The target is a DUF3168 domain-containing protein, possibly just one domain of it.

Target sequence: MSDPAVVAKLLLARCESLSVGSPAMPVAMPDVSFTPPVDGKGKPKPYLRVSLFPNAPFWAALAVGRVDQGLLQVTVVWPKLKGNIKPIAAAGQVIAHFPKGLVLSEGATRVKISGDAWHGAPVPDDTETLIAVTIPWRAA

Starting nanobody, numbered sequentially along the chain: QVQLVESGGGLVRTGGSLRLSCAASGSTSGLGSMKWYRQAPGLQREWIATIKTDGSANYASSVEGRFTGSRENEETVYLYLNNLEPEDTAVYYCEVYNLDEMRGYWGQGTQVTVSS

Co-folded model of the target and the binder:
Amino acid sequence: MSDPAVVAKLLLARCESLSVGSPAMPVAMPDVSFTPPVDGKGKPKPYLRVSLFPNAPFWAALAVGRVDQGLLQVTVVWPKLKGNIKPIAAAGQVIAHFPKGLVLSEGATRVKISGDAWHGAPVPDDTETLIAVTIPWRAA
Amino acid sequence: QVQLVESGGGLVRTGGSLRLSCAASGSTSGLGSMKWYRQAPGLQREWIATIKTDGSANYASSVEGRFTGSRENEETVYLYLNNLEPEDTAVYYCEVYNLDEMRGYWGQGTQVTVSS
């Protein structure tokens, strides 16, 4: 089992290198005052939202000091559009950024993408379409 | 803690150029990408550039081709503003994510004013 803080650092650093879309979409990191992007006329623009875990069990493991596997989530947040092709394409680029077998390391800590990343179905609401990309990892 | 200080803003005529800088100080181990935003009066803050730790940069379409970001080192980035127009008038802010702290920091901003 590995140090959860180093595991989180490695996963978050990989998220910081995301380059999705043209021009590239901004990435909302956890626990930052993030302002959703707008264009020069104030119209909303798409972005990526990083969540280490969608639930409390990972944070409880951080409190006790050891983890060996988990999920990273990167959500494509797209302003309401007709059709889902562009947000699905962006999710595909996120998946390609986390290929199965990718190894991230710092010192003795190694994090491997342990399976194929996958995206869920688009979840529309009144103003946005959300596509969550789930990325399985294992630490050694 | 990290402190970010932007500088290099000022008054410039349409078509002019400026160089903005953002310098981080304090507990600067673990800094990730440094990002530029701007906020014009009455508008929401607009993301304009991200300068990654390897020095590569991404730009919003509103500034692509006119603005260029560069990274001198882990603590300092520049934003070169070229062919400025009155619509570029804003307070320009810098933000950085500290990966060791898992926390973001903002600067206080520097004013850019473009006159006709």
């Amino acid at each position: 089992m590995s140090d959860p803080a180093v595991v989180a650092k490695l996963l978050l650093a990989r998220c910081e290198s995301l380059s999705v879309g043209s021009p590239a979409m901004p990435v909302a990191m956890p626990d930052v005052s993030f302002t959703p992007p707008v264009d020069g006329k104030g119209k909303p623009k798409p972005y990526l939202r990083v969540s280490l875990f969608p639930n409390a069990p990972f944070w409880a493991a951080l409190a006790v000091g050891r983890v060996d596997q988990g999920l990273l989530q990167v959500t494509v947040v797209w302003p309401k559009l007709k059709g889902n092709i562009k947000p699905i394409a962006a999710a595909g680029q996120v998946i390609a950024h986390f290929p199965k077998g990718l190894v991230l390391s710092e010192g003795a800590t190694r994090v491997k993408i342990s399976g194929d990343a996958w995206h869920g179905a688009p979840v529309p609401d009144d103003t946005e379409t959300l596509i969550a990309v789930t990325i399985p990892w294992r630490a050694a | 803690q990290v402190q970010l200080v932007e500088s290099g803003g000022g008054l410039v005529r349409t078509g002019g150029s400026l160089r903005l800088s953002c310098a981080a100080s304090g507990s600067t181990s673990g800094l990730g990408s440094m990002k530029w935003y701007r906020q014009a009066p009455g508008l929401q803050r607009e993301w304009i550039a991200t300068i990654k730790t390897d020095g590569s940069a991404n730009y919003a379409s509103s500034v692509e081709g006119r603005f260029t970001g560069s990274r001198e080192n882990e603590e300092t980035v520049y934003l070169y503003l070229n062919n400025l127009e009155p619509e570029d008038t804003a307070v320009y802010y810098c933000e950085v994510y500290n990966l060791d702290e898992m926390r973001g920091y903002w600067g206080q901003g520097t004013q850019v004013t473009v006159s006709s």

All structures here are computed rather than measured, so read every effect on binding as a prediction.

Problem: The binder's D100, in CDR3, forms a salt bridge with the target's K9. What does D100→Y do?

Solution: The mutant is predicted to bind more weakly than the starting design, which remains the running best. Tyrosine only grazes the target's A5, and the lost charge pairing probably explains the drop.

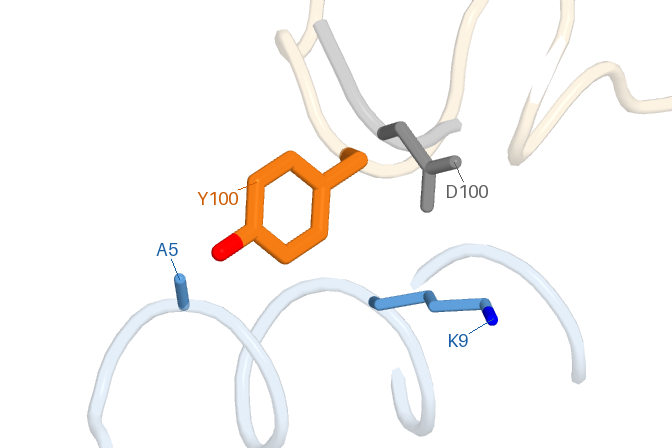
D100→Y near the target's A5 and K9, with the old side chain gray, the new one orange and target residues blue. The close-ups each come from a single predicted structure, whose polar contacts are dashed; only those that persist from model to model count as bonds in the text.

Problem: In CDR1, the binder's G32 lightly touches the target's E16. How does G32→T compare?

Solution: Predicted binding is weaker, and the substitution is dropped. The model cannot place this mutant reliably, so any reason is tentative, but the loop may need glycine's small size or flexibility.

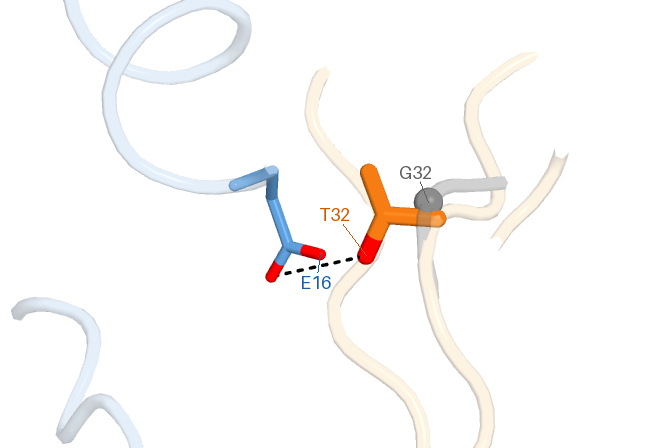
G32→T beside the target's E16.

Problem: The binder's Y97, in CDR3, packs against the target's M29, P30 and V32 and hydrogen-bonds to the P30 backbone. What follows from Y97→S?

Solution: This mutant is predicted to bind far more weakly and is discarded. No dependable pose emerges. Serine keeps a hydroxyl but presumably lacks the reach and surface to cover this nonpolar patch.

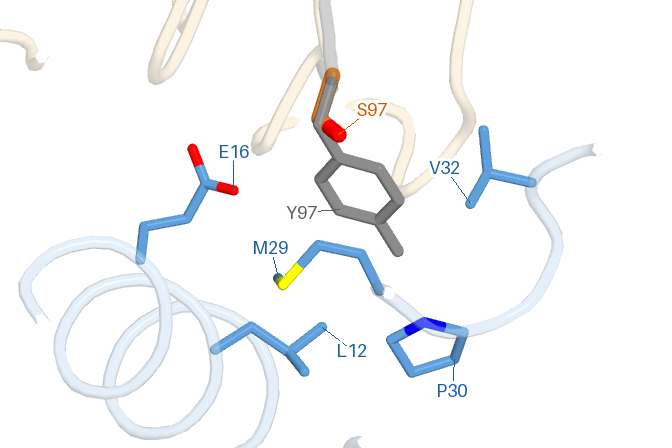
Y97→S laid onto the earlier design's pose, with the target's L12, E16, M29, P30 and V32.

Problem: The binder's K52, in CDR2, hydrogen-bonds to the backbone of the target's S17 and L18. What is the effect of K52→L?

Solution: Predicted binding is about the same, and the running best keeps lysine. Leucine merely brushes the target's E16, and the salt bridge from the binder's K35 to E16 also disappears. The contacts do not explain why these losses cost so little.

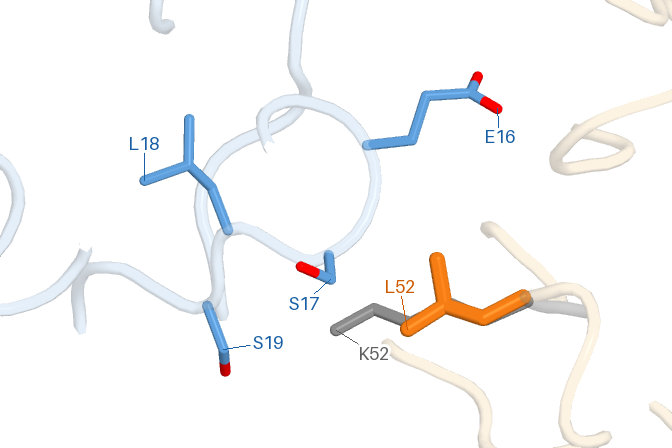
K52→L with the target's E16, S17, L18 and S19.

Problem: The binder's G32 makes only faint contact with the target's E16. What happens with G32→Q?

Solution: The mutant is expected to bind more weakly, so glycine stays. Glutamine packs against E16, but hydrogen bonds vanish between the binder's S33 backbone and E16, and between its K52 and the target's S17 and L18. Together with the threonine result, this suggests that added bulk here disturbs neighboring contacts.

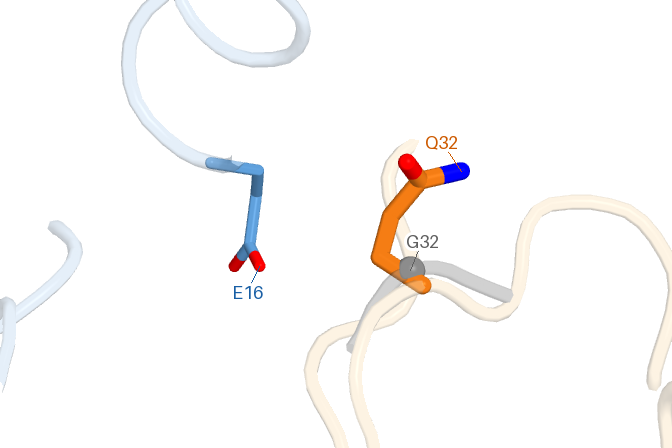
G32→Q beside the target's E16.

Problem: The binder's M102, in CDR3, rests against L12 on a target helix. How does M102→L fare?

Solution: It is predicted to bind more tightly and becomes the running best. Leucine packs against the target's A8, a helical turn away, and the binder's E95 gains contact with the target's V32. A less flexible hydrophobic side chain may help CDR3 settle against this surface.

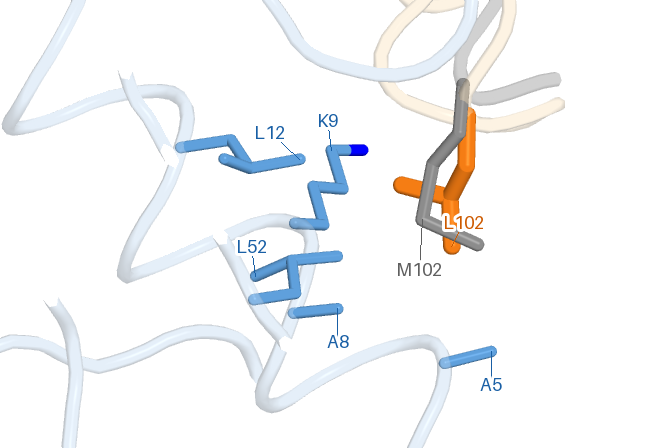
M102→L with the target's A5, A8, K9, L12 and L52.

Problem: With L102 in place, the binder's Y97 contacts the target's L12, M29 and P30 and still hydrogen-bonds to the P30 backbone. What does Y97→R do?

Solution: Far weaker binding is predicted, with no trustworthy pose, and tyrosine is retained. Arginine has ample length, but it likely brings an unwelcome charge to a nonpolar patch.

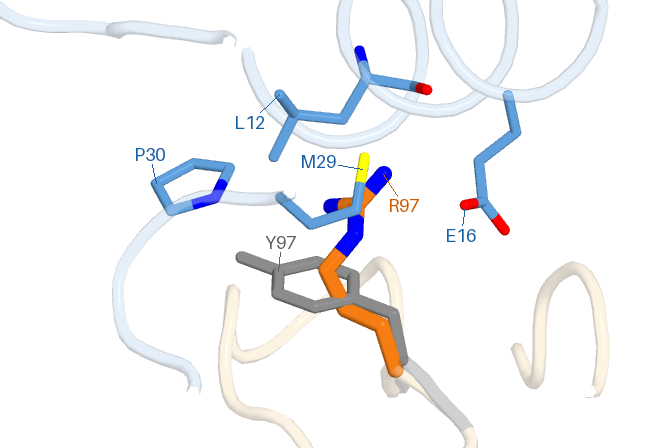
Y97→R laid onto the earlier design's pose, with the target's L12, E16, M29 and P30.

Problem: Take the same binder tyrosine, lying against the target's L12, M29 and P30. What about Y97→Q?

Solution: This mutant, too, is predicted to bind much more weakly and is set aside. Its placement is uncertain. Since glutamine is neutral and can donate hydrogen bonds, the missing ingredient is probably the aromatic ring.

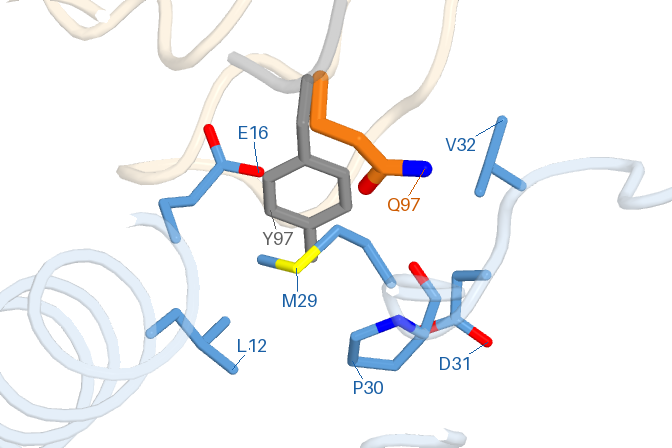
Y97→Q laid onto the earlier design's pose, with the target's L12, E16, M29, P30, D31 and V32.

Problem: The binder's Y97 offers the target's P30 both packing and a backbone hydrogen bond. What comes of Y97→D?

Solution: Predicted binding weakens sharply, leaving the running best unchanged, and again no reliable complex is found. Aspartate is short, charged and normally unable to donate that bond. Like the other replacements, it probably cannot supply tyrosine's broad packing surface.

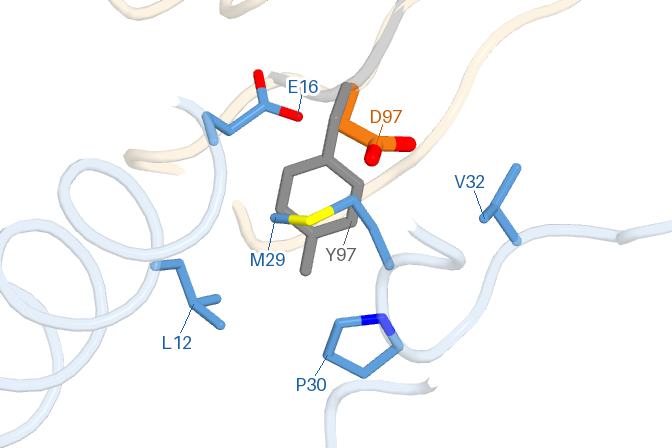
Y97→D laid onto the earlier design's pose, with the target's L12, E16, M29, P30 and V32.

Problem: The binder's S33, in CDR1, hydrogen-bonds through its backbone to the target's E16. How does S33→D affect binding?

Solution: The mutant is predicted to bind more weakly and is not kept. Aspartate preserves the bond and packs against E16, but puts like charges close together, the likely penalty. The binder's K52 also trades its hydrogen bond to the target's S17 backbone for one to the E16 backbone.

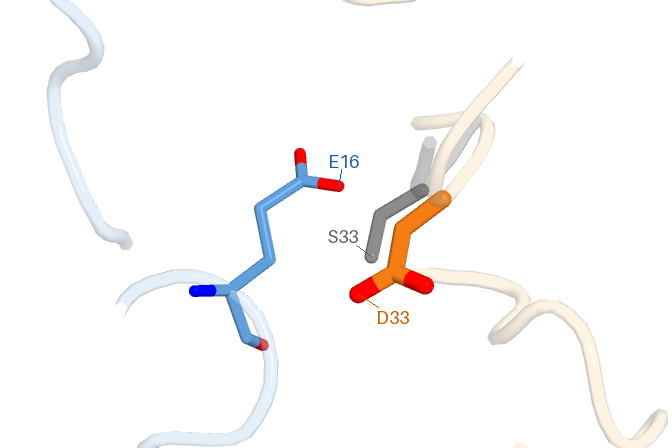
S33→D beside the target's E16.

Problem: Starting again from the binder's S33 and its backbone bond to the target's E16, what does S33→A do?

Solution: Predicted to bind far more tightly, this mutant becomes the running best, carrying L102 with it. Alanine keeps the backbone bond and packs against E16, while the binder's K52 and N58 gain hydrogen bonds to the target's S19. A methyl group plausibly fits here without aspartate's repulsion or the cost of burying a hydroxyl.

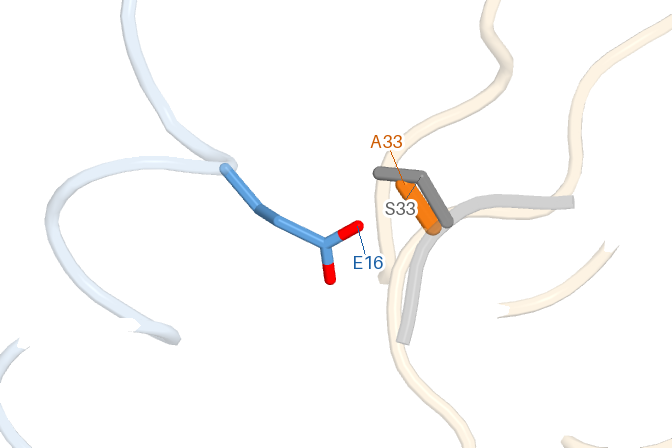
S33→A beside the target's E16.

Problem: In the running best, the binder's D100 still pairs with the target's K9. What is the result of D100→P?

Solution: The prediction is weaker binding, so aspartate stays. Proline hardly touches K9, and the binder's framework residues Q44 and S61 lose contact with the target's V38 and P23, respectively. As with tyrosine, the missing salt bridge is a likely cause, and proline may also distort the loop.

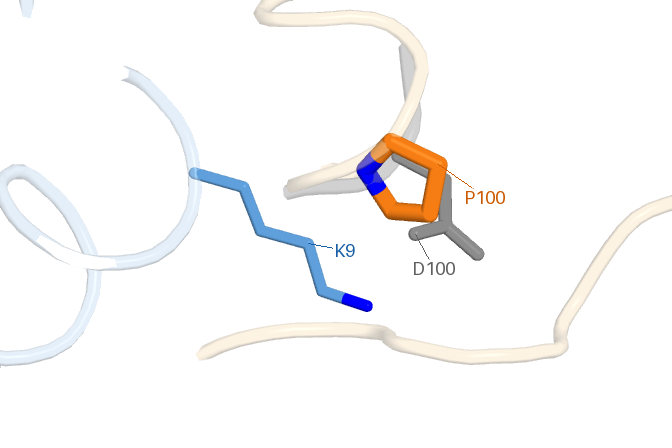
D100→P beside the target's K9.

Problem: The binder's K52 now packs against the target's S17 and hydrogen-bonds to S19 and to the S17 and L18 backbone. How does K52→T compare?

Solution: It is predicted to bind more weakly and is passed over. Threonine only skims the target's E16 and S17, seemingly too short to make lysine's bonds. Leucine was tolerated earlier, perhaps because the S19 bond had not yet formed.

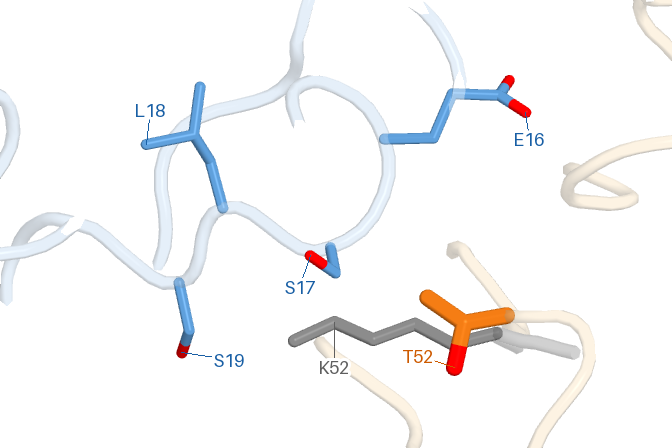
K52→T with the target's E16, S17, L18 and S19.

Problem: The binder's G104, in CDR3, just brushes the target's D31 and V32. What happens with G104→Y?

Solution: The mutant is expected to bind far more weakly, and glycine is kept. Without a credible pose the cause is uncertain, but there may be no room for a ring against this target loop.

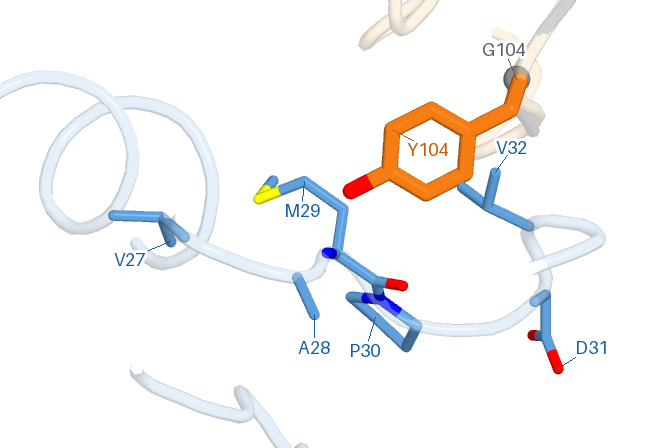
G104→Y laid onto the earlier design's pose, with the target's V27, A28, M29, P30, D31 and V32.

Problem: Return to the binder's K52 and its hydrogen bonds to the target's S17, L18 and S19. What does K52→N do?

Solution: Predicted binding is much weaker, so lysine remains. Asparagine makes only glancing contact with the target's E16 and S17. The binder's Q44 and E46 lose packing against the target's V38 and D39, respectively, while its R45 gains the target's T35. Lost reach and a shifted framework may both contribute.

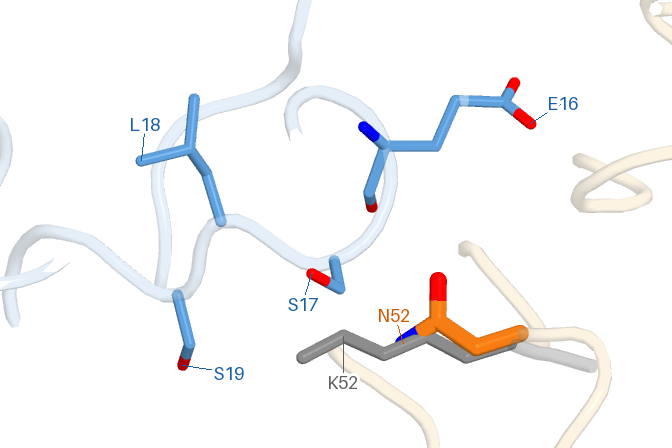
K52→N with the target's E16, S17, L18 and S19.

Problem: The binder's L99, in CDR3, packs against the target's helical K9, L12 and A13. What follows from L99→V?

Solution: This mutant is predicted to bind far more weakly and is not adopted. Valine still meets K9 and L12 but misses A13. The binder's K52 loses its bonds to the target's S17 and S19, and its Q44 leaves the target's V38, although its R45 picks up T35. The shorter side chain probably changes how the whole binder sits.

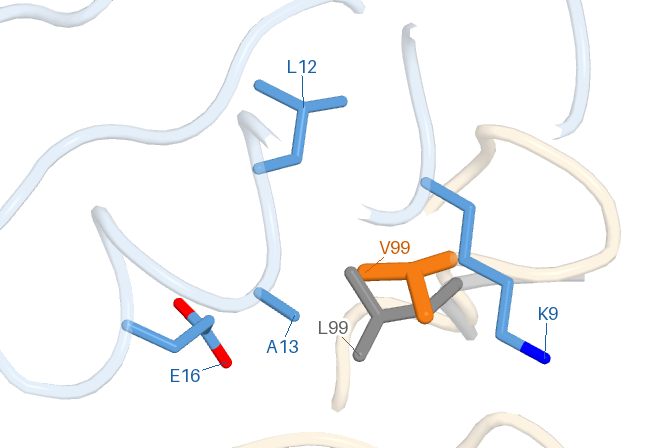
L99→V with the target's K9, L12, A13 and E16.

The best design overall carries S33→A/M102→L and is predicted to bind far more tightly than the start, with a confidently modelled interface.

Final sequence: QVQLVESGGGLVRTGGSLRLSCAASGSTSGLGAMKWYRQAPGLQREWIATIKTDGSANYASSVEGRFTGSRENEETVYLYLNNLEPEDTAVYYCEVYNLDELRGYWGQGTQVTVSS

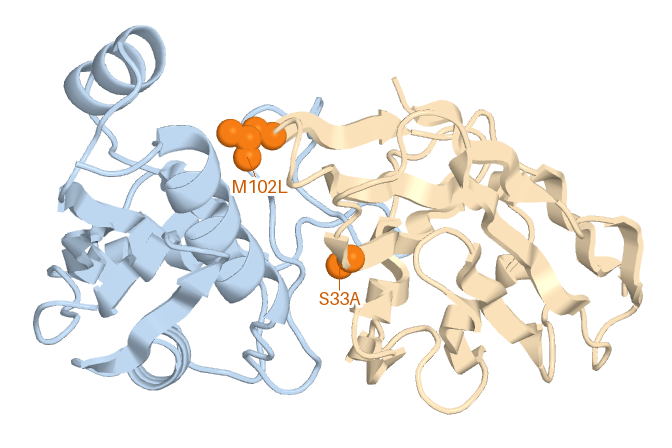
The whole final complex, with the target pale blue, the binder pale orange and side chains that differ from the start as orange spheres.

The predictions favor a binder whose CDR3 covers the target's helix and nearby nonpolar loop residues. That means tyrosine at binder position 97 against the target's L12, M29, P30 and V32, leucine at 99 reaching A13, leucine at 102 against A8, and a negative charge at 100 opposite K9.

Around the target's E16, they favor a small nonpolar alanine at binder position 33, with a long lysine at 52 reaching the target's S17 to S19. The binder's K35 salt bridge to E16, its N58 bond to S19 and its framework contacts with the target's loops also feature in the model, but are not tested by substitution.

The predictions argue against replacing the binder's glycines at 32 and 104 with bulkier residues, placing an acid at 33, removing the ring at 97 or the charge at 100, shortening 99, and putting a short polar side chain at 52.